User: The target is a BRCT domain-containing protein from Candidatus Nealsonbacteria bacterium CG08_land_8_20_14_0_20_38_20.

Target sequence: MIRNLKKLGLRFKSERQIPKRTFLKGKTFVFTGELAFITRQEAETKVRKLGGHPSSSVSKRTDFVIAGKNPGSKYKKAQKLGVKIISEQEFLNMISKESTGLMPISK

Starting nanobody, numbered sequentially: QVQLVESGGGLVQAGGSLRLSCAASGIAVGILPAAWYRQDPGKQRALVARIKSTGSTRYDDSVKGRFTISRDNAKNTVHLQMNSLKPEDTAVYYCNAFDKALFRLYWGQGTQVTVSS

Co-folded model of the target and the binder:
């Protein structure tokens, strides 16, 4: 009961957030072009830490292609295969929301 | 707590110059990756210039030779010197910075630049 005691009121003091280590589980990412803020290796490492799979080639199984400046043939292949293409900014925002959502776990 | 605050925008005649400043607190923009973006109404924000931790810079082709990104570590600021301004440069300009340790991108609230012909 303690909780609330303090949290009686809401029974649920904080929202349940998706676990960050599995946030990208089952998702495959391909990077193409020059990224503005991070290296490809840093981006790929972050994808792996969140349970995702960075790949060097685009296929129908690819979930996201992250396109930086002057993307090459992987960008065209993603368009041809209908794979979702997002910017580095969109990718970083996706990952940043996950990181921010981890704070409340706290308690 | 992180804040980025842009200043230096305003109205200027074509051919003129403006210097935008981005003052940071809670994040060290003097050493972290930082950038300026601009946004036309109804469009996504587009990269104008960025500077990496190493000091390496990159510019959108439409502003090369006219704009210069720089920073002042002692004042913890990032700047965009904009010369030879054109009406096409009219937009809201945003600075941002990337904190690699938190993997988090921080944005300012933007400053309007209007270039009259």
């Amino acid at each position: 009961m303690i909780r609330n005691l303090k949290k009686l009121g809401l029974r649920f003091k904080s929202e349940r957030q998706i676990p960050k280590r599995t946030f990208l589980k089952g998702k495959t990412f391909v990077f193409t072009g020059e990224l503005a803020f991070i290296t490809r290796q840093e981006a790929e490492t972050k994808v792996r830490k969140l349970g995702g799979h960075p790949s060097s080639s685009v296929s129908k199984r690819t979930d996201f292609v992250i396109a930086g400046k002057n993307p090459g043939s992987k960008y065209k292949k993603a368009q041809k295969l209908g794979v979702k293409i997002i910017s580095e900014q969109e990718f970083l925002n996706m990952i940043s929301k996950e990181s921010t959502g981890l704070m409340p776990i706290s308690k | 707590q992180v804040q980025l605050v842009e200043s230096g925008g305003g109205l200027v005649q074509a051919g003129g110059s403006l210097r935008l400043s981005c003052a940071a607190s809670g994040i060290a923009v003097g050493i972290l990756p930082a950038a300026w973006y601009r946004q036309d109404p109804g469009k996504q924000r587009a990269l104008v210039a960025r500077i990496k931790s190493t000091g390496s810079t990159r510019y959108d082709d439409s502003v090369k030779g006219r704009f210069t990104i720089s920073r002042d570590n002692a004042k913890n600021t990032v700047h965009l010197q904009m010369n030879s301004l054109k009406p096409e440069d009219t937009a809201v300009y945003y600075c941002n910075a990337f904190d690699k340790a938190l993997f988090r991108l921080y944005w300012g609230q933007g400053t309007q630049v209007t270039v009259s012909s």

Advisor: All structures and effects here come from comparing computed predictions, not from measurement.

User: The first trial changes the binder's N to K at position 96 and F to D at position 103, both in CDR3. What happens?

Advisor: The pair is expected to hurt badly. In the reference, currently the starting design, N96 grazes target F37, while F103 packs against target I38, K46, L92 and I95. The variant has no reliable pose. A charged aspartate plausibly suits that largely hydrophobic patch poorly, though the lysine may contribute.

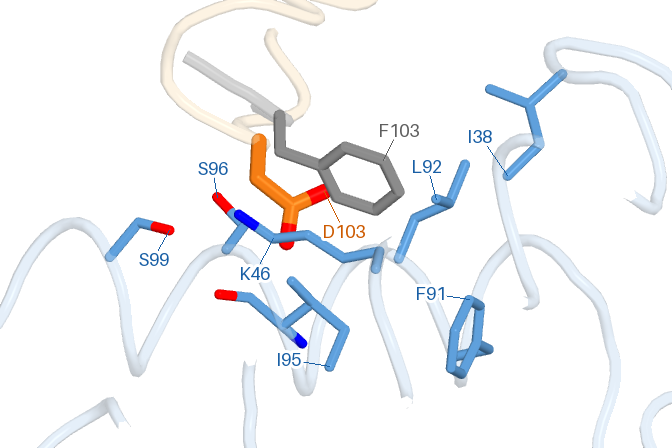
F to D at 103, overlaid on the earlier pose near target I38, K46, L92 and I95, with the old side chain gray, the new orange and target residues blue. Throughout, dashed lines are the polar contacts of just the one model drawn; the description keeps to bonds found in a majority of the models.

User: What about K to G at position 52, in CDR2, with F to P at position 103?

Advisor: Expect this to hurt greatly. Binder K52 only brushes target A36, so losing F103's packing seems the likelier cause. Proline offers less surface and constrains the backbone, but the variant's placement is too uncertain to show new contacts.

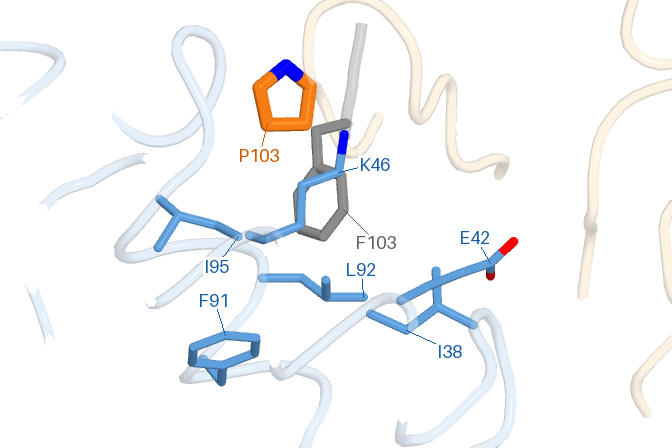
F to P at 103, beside target I38, K46, L92 and I95.

User: And Y to V at position 59, in CDR2, with L to Y at position 105, in CDR3?

Advisor: Together they are expected to hurt. The binder's Y59 backbone hydrogen-bonds to target K69, and L105 rests on target F37 and Q89. No dependable pose emerges afterward. Valine keeps the backbone groups, so tyrosine's polar tip is a suspect, though unproven.

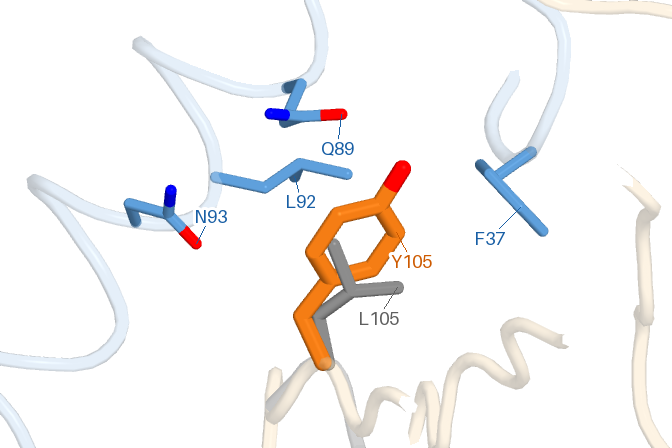
L to Y at 105, beside target F37, Q89 and L92.

User: How about A to S at position 34, in CDR1, with L to V at position 105?

Advisor: Little difference is expected. Serine, like alanine, skims target F37. Valine trades target F37 and Q89 for L92 and S96, with a backbone hydrogen bond to S96. Binder framework residues Y37 and Q44 gain hydrogen bonds to target Q89 and E90, while binder R50 stops packing on A36. Gains and losses apparently cancel.

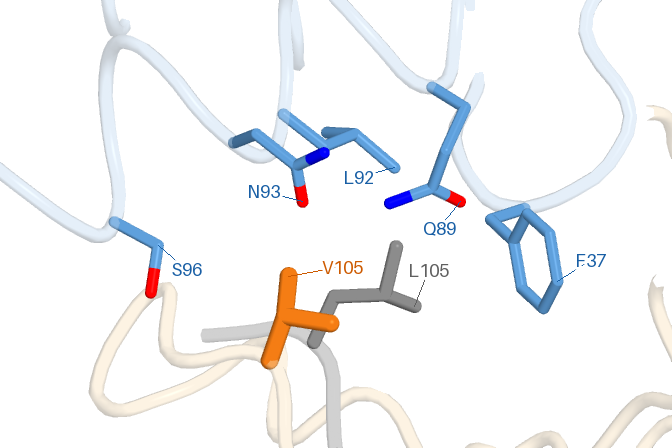
L to V at 105, near target F37, Q89, L92 and S96.

User: What of A to E at position 34 with F to E at position 103?

Advisor: That is expected to hurt severely. Alanine's light touch on target F37 and phenylalanine's packing give way to an unsettled pose. As with aspartate, charge at 103 probably suits the hydrophobic patch poorly, even with target K46 nearby, although either glutamate could matter.

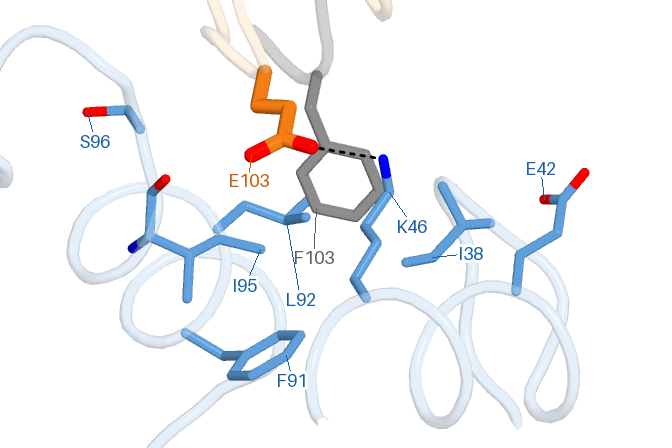
F to E at 103, beside target I38, K46, L92 and I95.

User: Within CDR3, what about F to Y at position 98 with R to S at position 104?

Advisor: These substitutions are expected to hurt. Binder F98 lies against target F37, I38 and L92, whereas R104 just grazes target S96 and T100. The variant cannot be placed reliably. Burying a hydroxyl among hydrophobic side chains may be the cost.

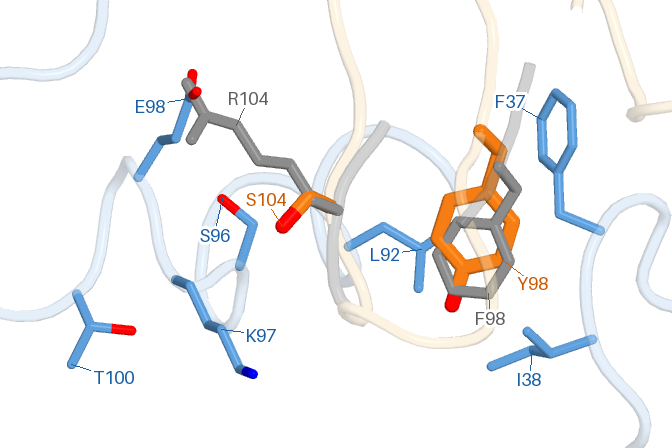
F to Y at 98 and R to S at 104, near target F37, I38, L92 and S96.

User: And V to I at position 29, in CDR1, with L to F at position 105?

Advisor: The pair is expected to help and becomes the reference. Neither residue at 29 makes lasting target contact. Phenylalanine keeps leucine's contacts with target F37 and Q89 and adds L92, suggesting that the ring covers this surface better. Binder Y37 also gains packing on Q89, and R50 shifts its packing from A36 to target F37.

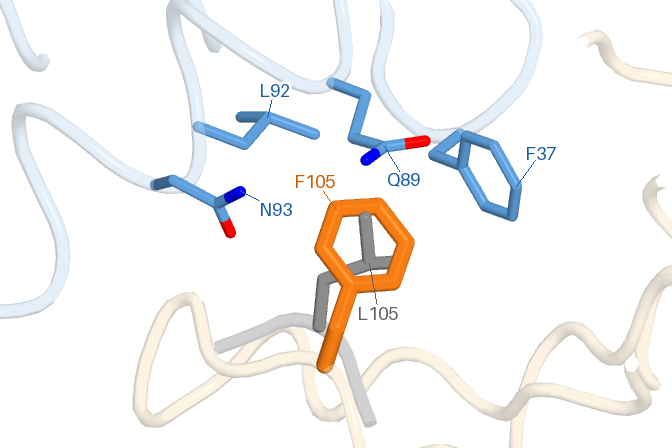
L to F at 105, beside target F37, Q89 and L92.

User: What follows from R to Y at position 104 with F to V at position 105?

Advisor: The change is expected to hurt. Binder R104 merely brushes target M103, but F105 spans F37, Q89 and L92. No trustworthy pose remains. Valine, earlier part of a neutral swap for leucine, probably cannot match the ring's coverage.

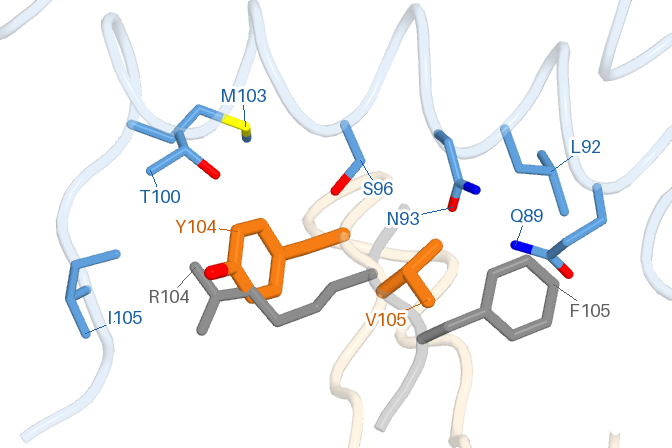
R to Y at 104 and F to V at 105, near target Q89, L92 and M103.

User: How about P to I at position 33, in CDR1, with R to M at position 58, in CDR2?

Advisor: This combination is expected to help, so it is the new reference. Isoleucine retains proline's packing on target F37. Arginine hydrogen-bonds to target E34's backbone and packs on A36 and K69, bringing two positive charges together. Methionine gives up that bond but packs on all three without the repulsion, a plausible benefit. Binder R50 loses its packing on F37.

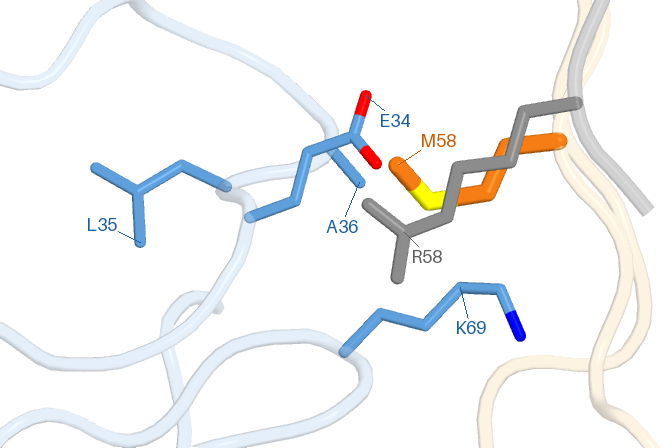
R to M at 58, beside target E34, A36 and K69.

User: And I to V at position 33 with R to N at position 104?

Advisor: The expected effect is about neutral. Valine still packs on target F37. Binder R104 forms a salt bridge with target E98 in this reference, and asparagine hardly reaches it, so that bridge appears dispensable.

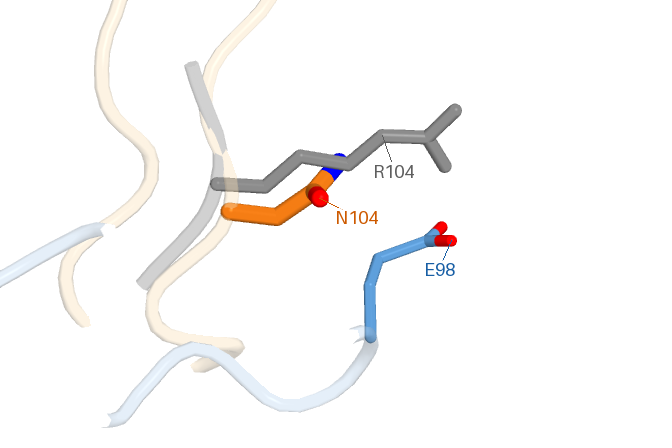
R to N at 104, near target E98.

User: What about I to L at position 33 with F to W at position 98?

Advisor: They are expected to hurt. Leucine still meets target F37, and tryptophan keeps F37, I38 and L92. Binder F105 gains target N93, but binder A35 loses F37 and K100 stops packing on I38. The bulkier ring may displace its neighbors.

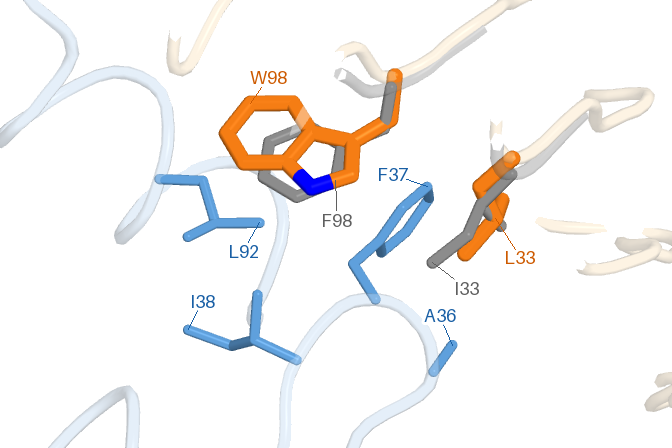
I to L at 33 and F to W at 98, beside target F37, I38 and L92.

User: In CDR3, what about N to S at position 96 with L to N at position 102?

Advisor: No real change is expected. Serine drops a faint contact with target F37, while the new asparagine hydrogen-bonds to and packs on target K97, which leucine only skims. Binder R50 regains F37 and F103 loses target S96, perhaps evening things out.

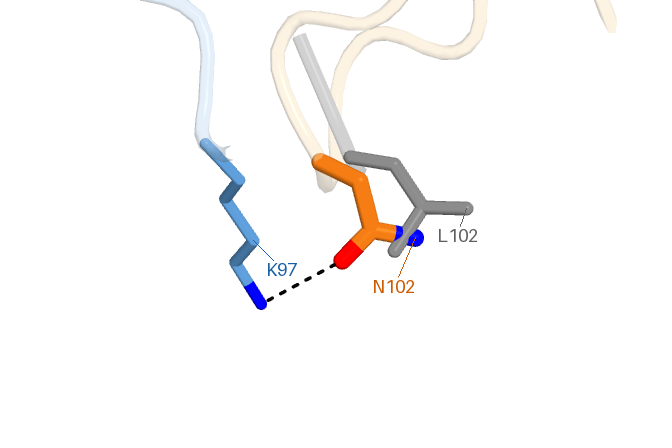
L to N at 102, beside target K97.

User: And F to Y at position 98 with F to Y at position 105?

Advisor: The two hydroxyls are expected to hurt heavily. Binder Y98 keeps target F37 and L92 but loses I38. Y105 abandons F37, Q89 and L92 for N93. Polar tips seem unwelcome here, consistent with both earlier tyrosine trials at these positions.

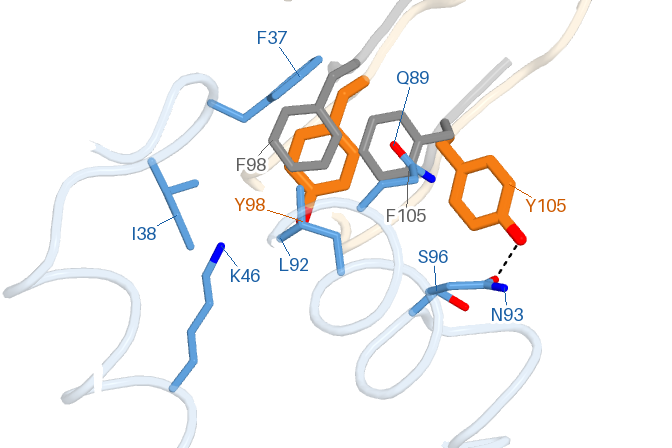
F to Y at 98 and 105, near target F37, I38, L92 and N93.

User: What of A to M at position 34 with F to L at position 103?

Advisor: This pair is expected to help and takes over as the reference. Neither residue at 34 steadily touches the target. Leucine keeps phenylalanine's packing on target K46, I95 and S96 but loses L92. The contacts don't explain the gain, though they suggest that 103 needs no ring.

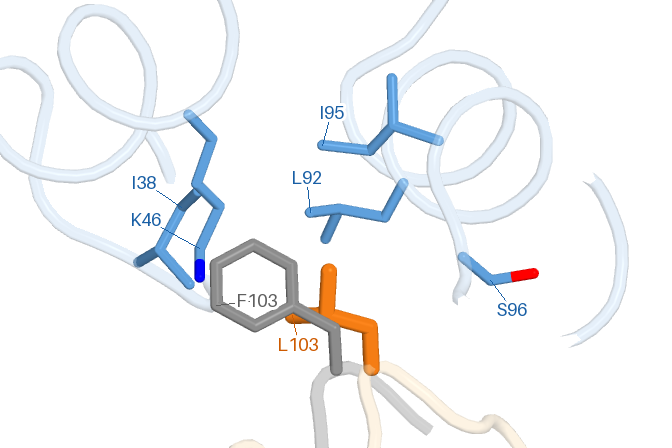
F to L at 103, beside target K46, L92, I95 and S96.

User: In CDR2, how about T to D at position 54 with S to G at position 56?

Advisor: It is expected to neither help nor hurt. Both positions lack steady target contact before and after, which probably explains their tolerance.

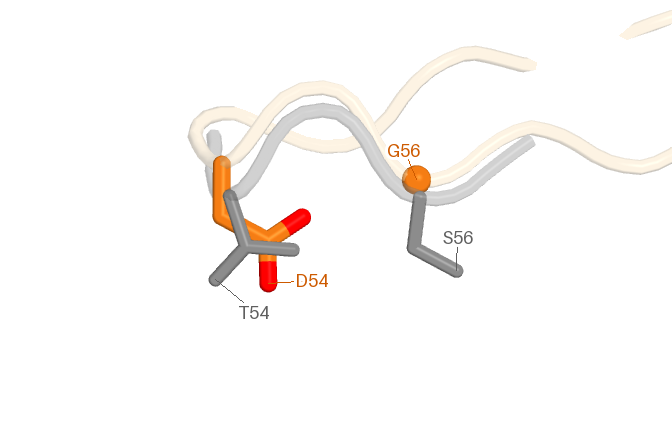
T to D at 54 and S to G at 56, with no target residue close enough to draw.

User: And A to L at position 35, in CDR1, with K to R at position 52?

Advisor: These are expected to hurt substantially. Leucine, like alanine, packs on target F37, while arginine loses lysine's slight touch on A36. Binder M58 leaves target K69, and D61 loses its salt bridge to K69 and hydrogen bond to N70. New contacts from binder D60 to K69 and F105 to N93 apparently don't compensate. Extra bulk at 35 may shift the whole binder.

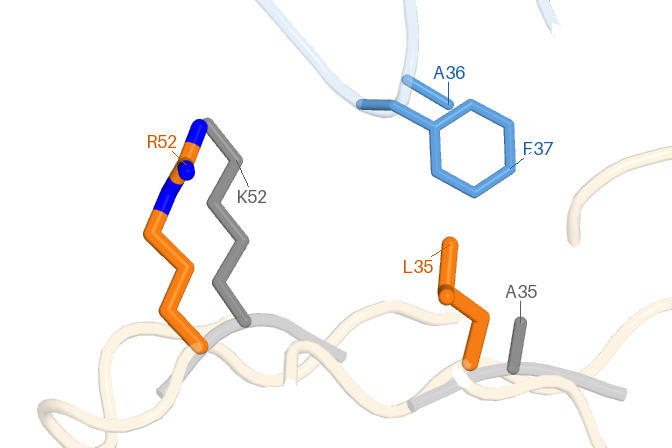
A to L at 35 and K to R at 52, near target A36 and F37.

User: Which design is best overall, and what does this target want?

Advisor: The current reference, predicted to be far better than the start, carries I29, I33, M34, M58, L103 and F105.

Final sequence: QVQLVESGGGLVQAGGSLRLSCAASGIAIGILIMAWYRQDPGKQRALVARIKSTGSTMYDDSVKGRFTISRDNAKNTVHLQMNSLKPEDTAVYYCNAFDKALLRFYWGQGTQVTVSS

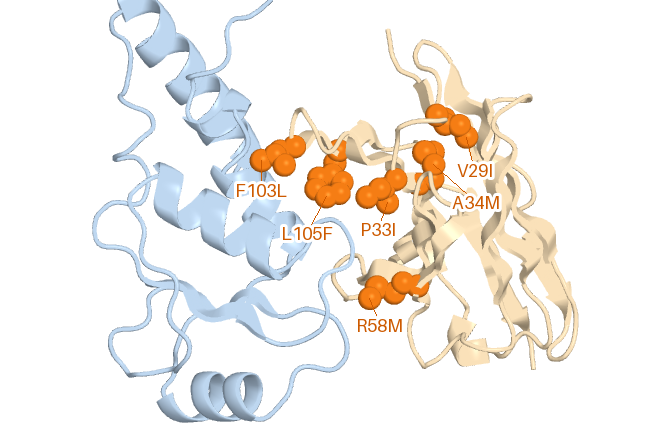
The final complex, target pale blue and binder pale orange, with changed side chains as orange spheres.

Since substitutions come in pairs, individual credit remains inferred. The predictions favor surrounding target F37 with the binder's I33, a small A35, Y37, and phenylalanines at 98 and 105, both also reaching target L92. They favor hydrophobic leucine at 103 against target I95 and uncharged methionine at 58 beside target K69. Around this core, binder R50 hydrogen-bonds to target A36, W107 packs on Q89, and D61 and K100 form salt bridges with K69 and E42. Binder positions 54, 56 and 102 look tolerant. The predictions argue against acidic residues or proline at 103, tyrosine at 98 or 105, and extra bulk at 35 or 98.